The starting design is a nanobody against a bacterial PTS EIIA type-4 domain-containing protein, and it sits across a mostly helical face of that target.

Target: MVTGGLVVTHGKLGEVLVHEVEHLIGRQDSFKSLSTLGMSAGEITEKVHNLIGNDQYIVFTDTPGTSPTIRSYAAIQNDQAVVSGVNIGMLLSFIMNRETIDFRELTERMVRDGRRCVEVKWSRNQQEI

Starting nanobody: QVQLVESGGGLVQPGGRLRLSCAASGFTGPINWMQWYRQSPGTERELVAAIIGKIDFTDYGDSVKGRFTISRDNAKTTVYLEMNSLKPEDTATYYCSAVSNRKRYWGRGTQVTVSS

This is the structural model for those sequences.
């Protein structure tokens, strides 16, 4: 059983992220996006629920507290989770590991990997002082 | 025929180093990513490291992070695992795995034994 992924964002971000991941690692089954543009809160929750059904799924969203995140959380059931703060590193970790790691460990690993991809590097001149 | 051949395993003392290699051949399409797994008798297979060769994105299992490094050659046909500061708990059979066109392939494995 492979965990599905649905990237839910207000605009085109989710669509672009799915496209770029598949550009890097090939086309993937059970890996989709949803733009919430033009949708009411109820419509978002209903659409997310219909897209993920009763299957094991992770719903990826942009930022905590936004409509995509809140409405997706309202849609999930058992063996489903919402993970906010999506980035390319998180999605790559998800895809590479979803076949070989169980659901709970998968969510933990991909969040750690997503956070690891966020860093700052200073110029050499600033570091030397 | 698709083939993944691991090499570089052996017996080493605690604190020692080893370098594993995995040579890939016979693939008809691009290799999307490669991984190292390990398994000790009586345990489930454990992720050690992963690499997406196209962009050199890497990932590591928690127990090896900071001690092991995955890399690949310029031809993108061989993947390496540099293992430093080896511990007895690193003793396992190490397997190379590759994913191409949504199909996973496995090597036969190479034994690493860390013992006095």
């Amino acid at each position: 059983m492979v965990t599905g992924g649905l990237v839910v964002t207000h605009g085109k971000l989710g669509e672009v992220l799915v496209h770029e991941v598949e550009h890097l690692i090939g086309r993937q089954d059970s890996f989709k996006s949803l733009s919430t543009l033009g949708m009411s809160a109820g419509e978002i929750t209903e659409k997310v629920h219909n897209l993920i059904g009763n299957d094991q799924y992770i719903v990826f969203t942009d930022t905590p507290g936004t409509s995509p995140t809140i409405r997706s959380y309202a849609a999930i059931q058992n063996d489903q989770a919402v993970v906010s703060g999506v980035n390319i590193g998180m999605l790559l970790s998800f895809i590479m590991n979803r076949e070989t790691i169980d659901f709970r460990e998968l969510t933990e690993r991909m969040v750690r990997d997503g956070r690891r991809c966020v860093e700052v590097k200073w110029s050499r001149n600033q570091q030397e002082i | 025929q698709v083939q993944l051949v691991e090499s570089g395993g052996g017996l080493v003392q605690p604190g020692g180093r080893l370098r594993l290699s995995c040579a890939a051949s016979g693939f008809t399409g691009p290799i999307n990513w490669m991984q190292w797994y390990r398994q000790s008798p009586g345990t489930e297979r454990e992720l050690v490291a992963a690499i997406i060769g196209k962009i050199d994105f890497t990932d590591y299992g928690d127990s090896v992070k900071g001690r092991f490094t995955i890399s690949r050659d310029n031809a993108k046909t061989t993947v390496y695992l540099e293992m430093n500061s080896l511990k007895p708990e690193d003793t396992a059979t190490y397997y190379c795995s590759a994913v191409s066109n949504r199909k996973r392939y496995w090597g036969r494995g190479t034994q690493v034994t860390v013992s006095s």

Residues are numbered sequentially along each chain, not by an antibody scheme. CDR1 and CDR2 cover a hydrophobic patch formed by the target's L24, I25, L92, I95 and M96, while CDR3 and the framework reach polar residues around it. All structures and outcomes here are computed, and none has been checked by experiment.

The first variant is Q35→L, in CDR1, where the glutamine hydrogen-bonds to the backbone of target M96. This is predicted to weaken binding sharply, and the model finds no reliable placement for the nanobody. Leucine cannot make that bond and probably leaves a backbone polar group without a partner.

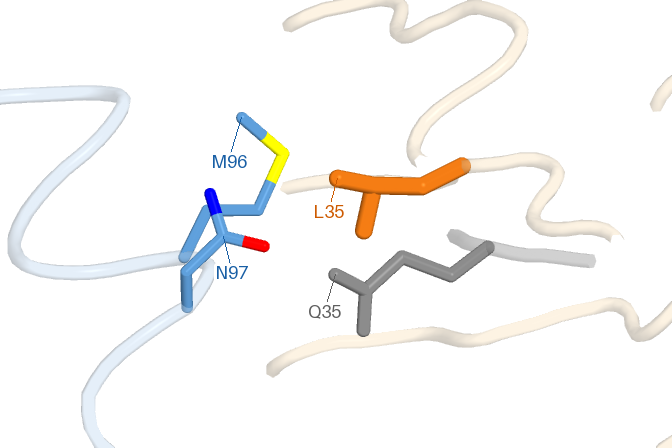
Q35→L beside target M96 and N97, with the old side chain gray, the new one orange and target residues blue. The close-ups each come from a single predicted structure, whose polar contacts are dashed; only those that persist from model to model count as bonds in the text.

Next comes N32→L + I52→V + F57→E + R104→G. Binder N32 touches target I25, I52 and F57 cover the hydrophobic patch, and R104 pairs with target E99. Predicted binding falls steeply, with no dependable pose. Putting a carboxylate on a greasy surface at 57 is a plausible cause, though the edits cannot be separated.

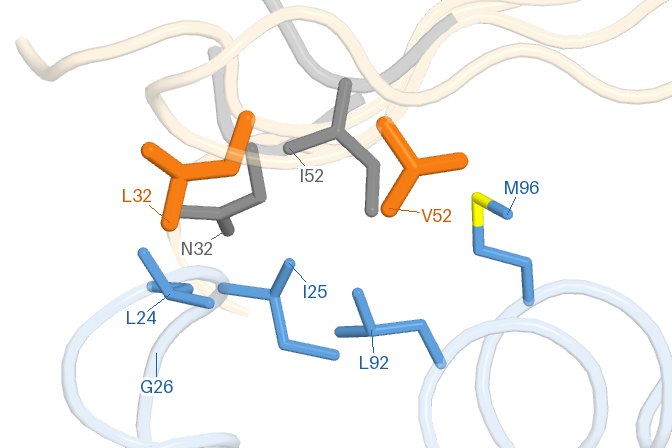
N32→L and I52→V, overlaid on the earlier pose, near target L24, I25, L92 and M96.

D59→K + R102→V changes both charged residues. In CDR2, D59 forms a salt bridge with target R116 close to D113; in CDR3, R102 lies against target R27 and pairs with D29. The pair is predicted to weaken binding greatly, leaving the docking uncertain. Neither salt bridge can survive, and lysine would face an arginine.

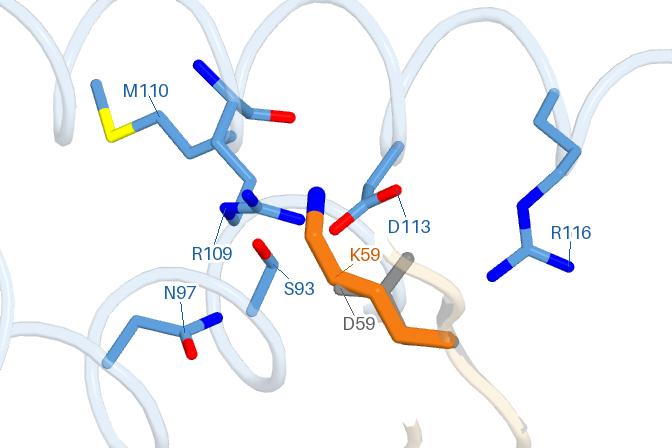
D59→K, overlaid on the earlier pose, among target N97, R109, D113 and R116.

I55→V + F57→L + T58→N + R102→K alters the residues that touch target L24 (I55), G89, L92, M96 and C117 (F57), and R27 and D29 (R102); T58 has no consistent partner. Binding is predicted to be much weaker, and no convincing complex emerges. The edits are conservative, but smaller side chains at 55 and 57 may together cover too little of the patch.

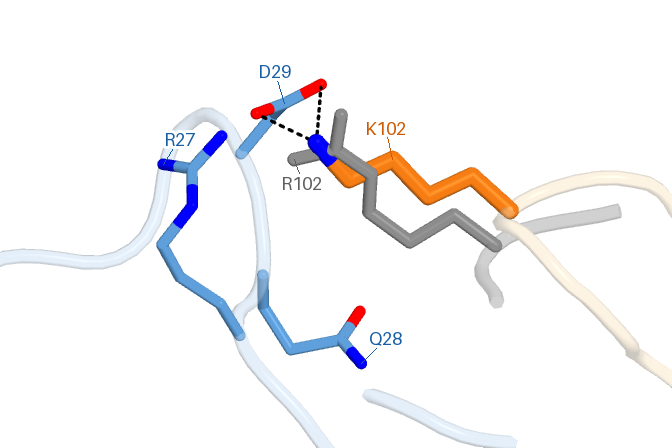
R102→K beside target R27, Q28 and D29.

A50→G removes a CDR2 methyl group that rests on target M96. The edit is predicted to strengthen binding, and this variant becomes the baseline. Glycine only grazes M96, binder D59 gains a hydrogen bond to target N97, and F57 loses contact with target C117. Perhaps the extra room lets the nanobody settle more comfortably around the methionine.

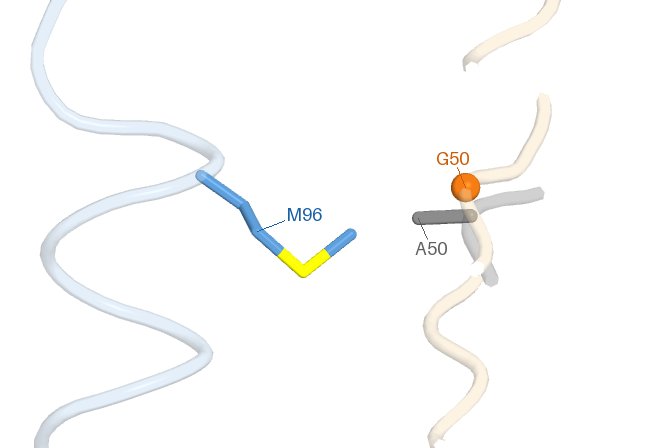
A50→G next to target M96.

On that background comes N32→I + D59→Y. N32 now hydrogen-bonds to the backbone of target I25, and D59 engages target N97, R109 and R116. The model predicts a large loss of binding and cannot settle on a pose. Isoleucine has no polar group to offer, and tyrosine brings bulk without the charge that suited the arginines.

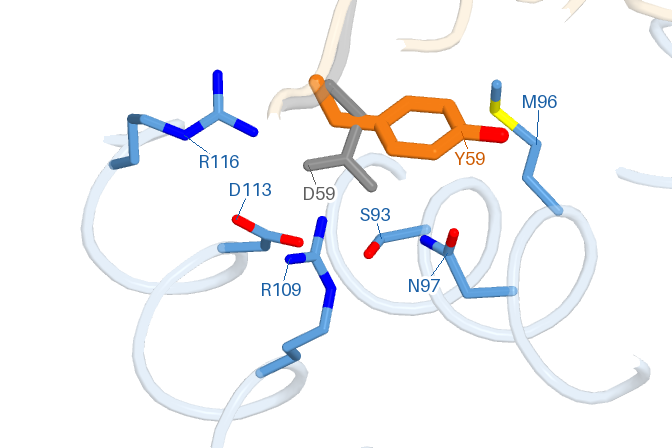
D59→Y, overlaid on the earlier pose, near target N97, R109, D113 and R116.

In Q35→L + I51→M + K54→L + I55→V, the outgoing Q35 and K54 bond to the backbone of target M96 and H23 respectively. K54 and I55 also touch target L24, and I51 just brushes M96. This combination is predicted to weaken binding severely, with no trustworthy pose. Q35→L was damaging alone, so little can be concluded about its companions.

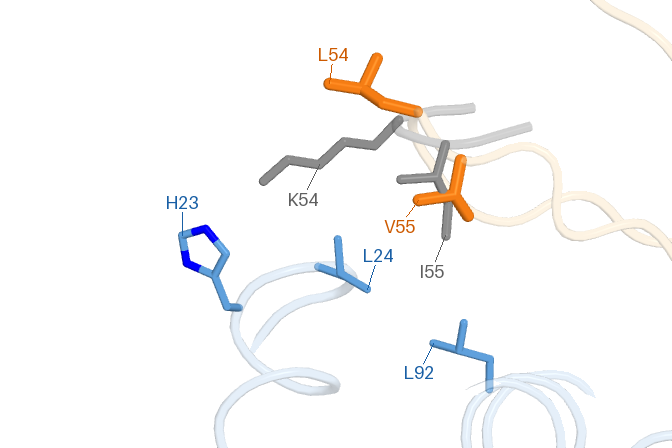
K54→L and I55→V, overlaid on the earlier pose, near target H23, L24 and L92.

I52→Y + R102→E replaces the isoleucine lying against target I25, L92 and M96 and the arginine paired with target D29. Predicted binding drops a long way, and the placement becomes unreliable. The ring may crowd the patch, while glutamate could be repelled by D29 despite the nearby target R27.

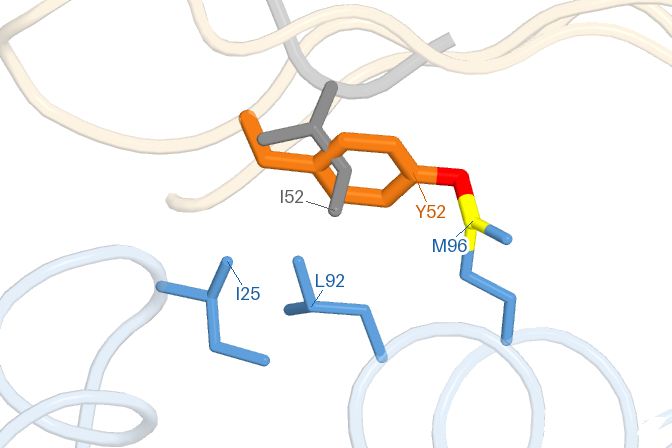
I52→Y against target I25, L92 and M96.

I55→D + F57→S edits the CDR2 residues covering target L24 on one side and G89, L92 and M96 on the other. Much weaker binding is predicted, without a well-defined complex. Small polar side chains would be poor partners for this largely nonpolar surface.

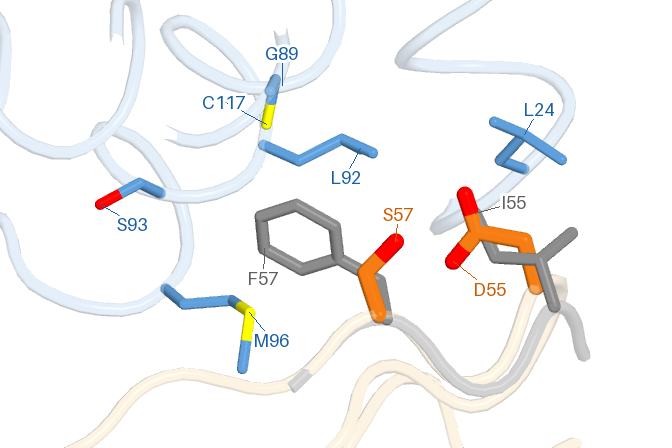
F57→S and I55→D, overlaid on the earlier pose, near target L24, G89, L92 and M96.

N32→G + W33→F + I52→V + K54→R spans CDR1 and CDR2. N32, W33 and I52 all touch target I25, the latter two also reach M96, and K54 bonds to the backbone of target H23. Together they are predicted to strengthen binding, and all are carried into the baseline. F33 and V52 still contact I25 and M96, R54 keeps the backbone bond, and G32 makes only glancing contact. Smaller residues may let the loops fit better, but the contacts do not explain the gain, and no single edit can claim it.

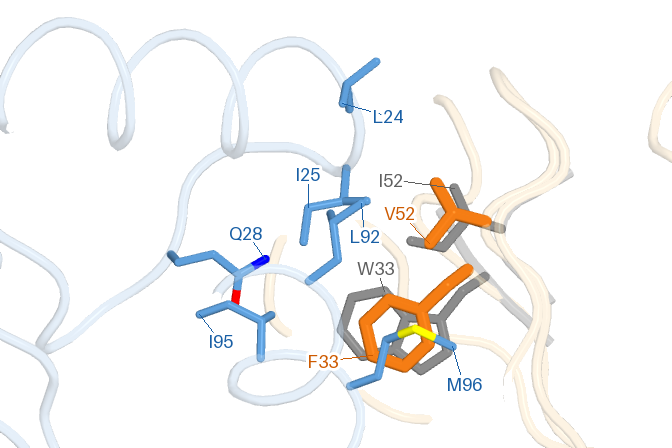
W33→F and I52→V over target I25, L92, I95 and M96.

D59→E + V99→N lengthens the acid that engages target N97 and R109 and replaces a CDR3 valine with no regular partner. Predicted binding strengthens, making this the new baseline. E59 keeps the bond to N97 and leans on target M96, though the R109 salt bridge goes, as does binder Y60's backbone bond to R109. Binder N99 hydrogen-bonds to target Q28, and R104 now reaches the M96 backbone and target T100. The added polar contacts and closer enclosure of M96 probably outweigh the losses.

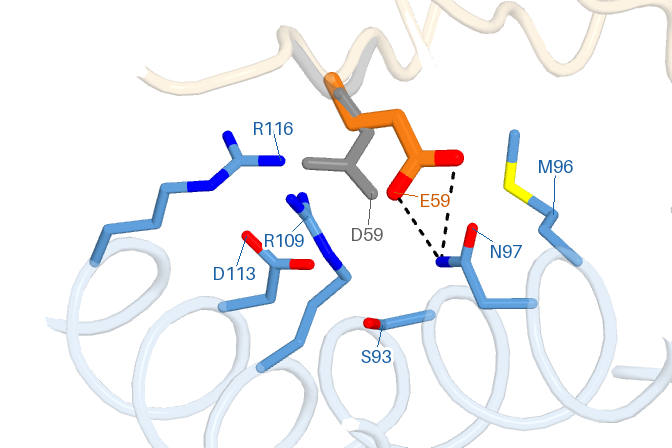
D59→E among target M96, N97, R109, D113 and R116.

The next variant is F33→W + F57→Y + R102→G + R104→H. Both phenylalanines lie on the hydrophobic patch, while the arginines pair with target D29 and E99. It is predicted to weaken binding. W33 keeps the same partners, and Y57 adds hydrogen bonds to target R116 and the G89 backbone. However, G102 and H104 scarcely reach the target, and binder N99 loses target Q28, so the loosened CDR3 is the likelier cost.

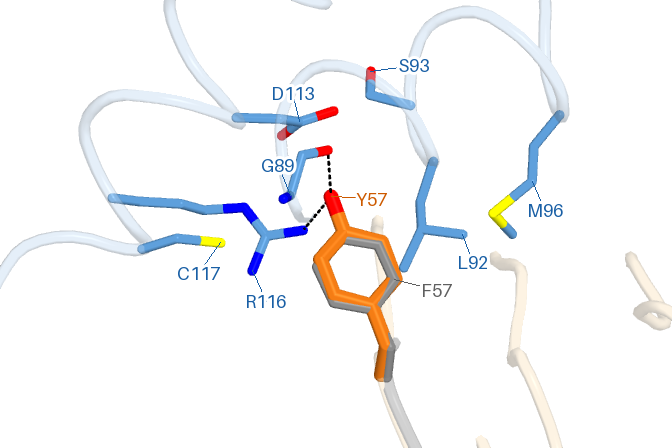
F57→Y near target G89, L92, M96, R116 and C117.

F33→L + E59→D + N99→G + R104→Y changes F33, which rests on target I25, I95 and M96, along with the residues bonded to target N97, Q28 and E99. A large drop in binding is predicted, and no credible pose remains. Aspartate at 59 served in earlier baselines, so suspicion falls more on the lost ring and CDR3 contacts.

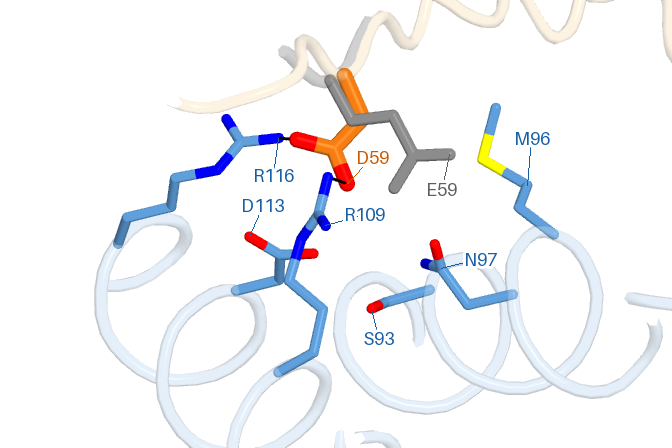
E59→D near target M96, N97, R109 and R116.

Q35→Y + E59→L replaces side chains that both touch target M96 and hydrogen-bond nearby, Q35 to its backbone and E59 to target N97. This is predicted to weaken binding substantially. Y35 and L59 still contact M96, and L59 also meets target S93 and D113, but both hydrogen bonds vanish, along with those from binder N99 to target Q28 and from R104 to the M96 backbone. Packing alone apparently cannot replace these polar anchors.

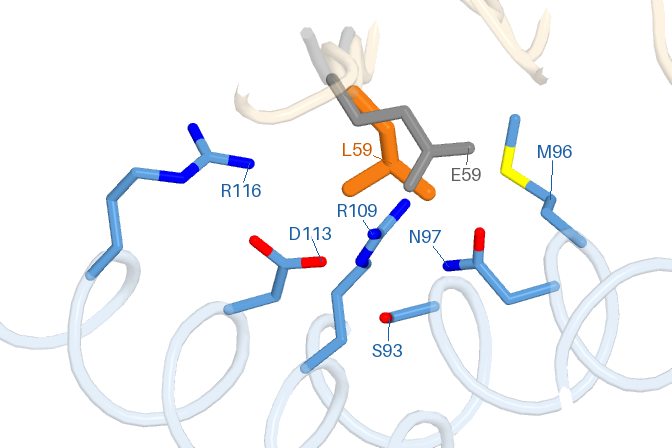
E59→L near target S93, M96, N97 and D113.

V52→Y changes only the valine lying against target I25 and M96. Modelled binding becomes far weaker, with no secure docking. Since isoleucine and valine both fit here and tyrosine fares badly in both backgrounds, the space is probably too tight for its ring.

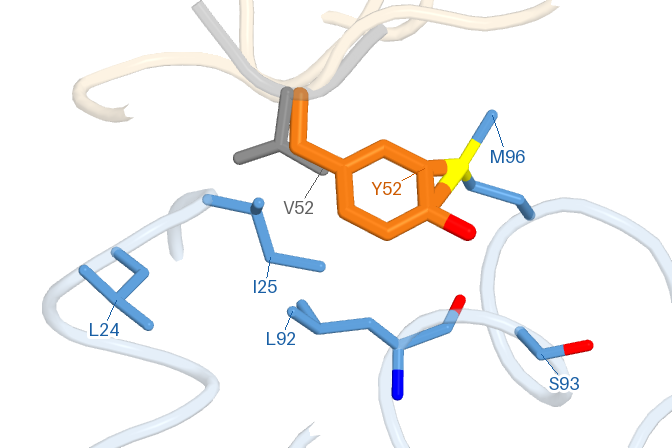
V52→Y against target I25, L92 and M96.

With I51→E + I55→L, the outgoing isoleucines are one that skims target M96 and one that rests on target L24. The prediction is for weaker binding. Both replacements keep those contacts, and binder R54 gains a hydrogen bond to target H23, but F57 slips off target C117. The contacts say little about why; a charge at 51 might disturb CDR2 itself.

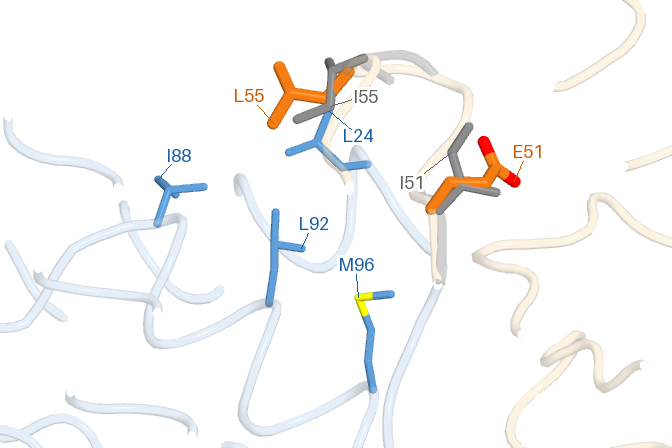
I55→L and I51→E near target L24, L92 and M96.

G50→A + V52→P + E59→D + N99→V restores the starting residues at 50, 59 and 99 and adds a proline. G50, V52 and E59 border target M96, and binder N99 bonds to target Q28. The set is predicted to weaken binding considerably. D59 regains salt bridges with target R109 and R116, but the Q28 bond disappears and F33 loses target I25 and I95. Those bridges do not seem to compensate for poorer packing, to which the proline may contribute.

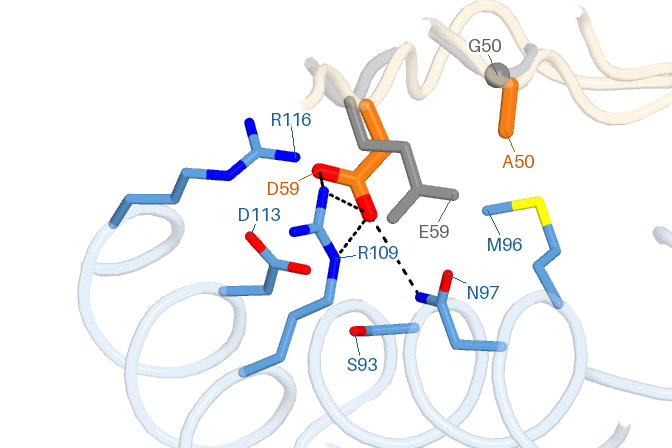
E59→D and G50→A near target M96, N97, R109 and R116.

The best design overall therefore carries N32→G + W33→F + A50→G + I52→V + K54→R + D59→E + V99→N. It has a confidently modelled interface and is predicted to bind far more strongly than the start.

Final nanobody: QVQLVESGGGLVQPGGRLRLSCAASGFTGPIGFMQWYRQSPGTERELVAGIVGRIDFTEYGDSVKGRFTISRDNAKTTVYLEMNSLKPEDTATYYCSANSNRKRYWGRGTQVTVSS

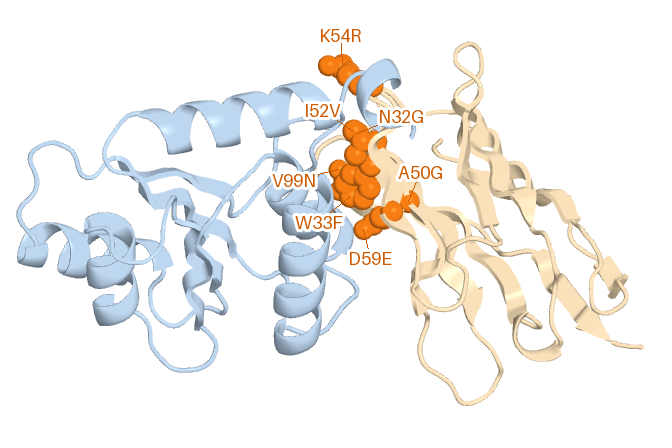
The final complex, with the target pale blue, the nanobody pale orange and side chains that differ from the start as orange spheres.

For this target, the predictions favor a snug hydrophobic cover over M96 and neighboring L24, I25 and L92. On the binder, that means aromatic rings at 33 and 57, a compact aliphatic residue at 52, isoleucine at 55 and glycine at 50. Around that core, they favor Q35 and a basic residue at 54 for the backbone of target M96 and H23, an acid at 59 for target N97, asparagine at 99 for target Q28, and arginines at 102 and 104 for target D29 and E99. Framework Y37 and D62, never varied, meet target T100 and R112.

The clearest things to avoid are leucine at binder position 35 and tyrosine at 52, each tested alone. Combined edits also argue, less directly, against small or charged residues at 55 and 57, losing the acid at 59, and removing the CDR3 arginines.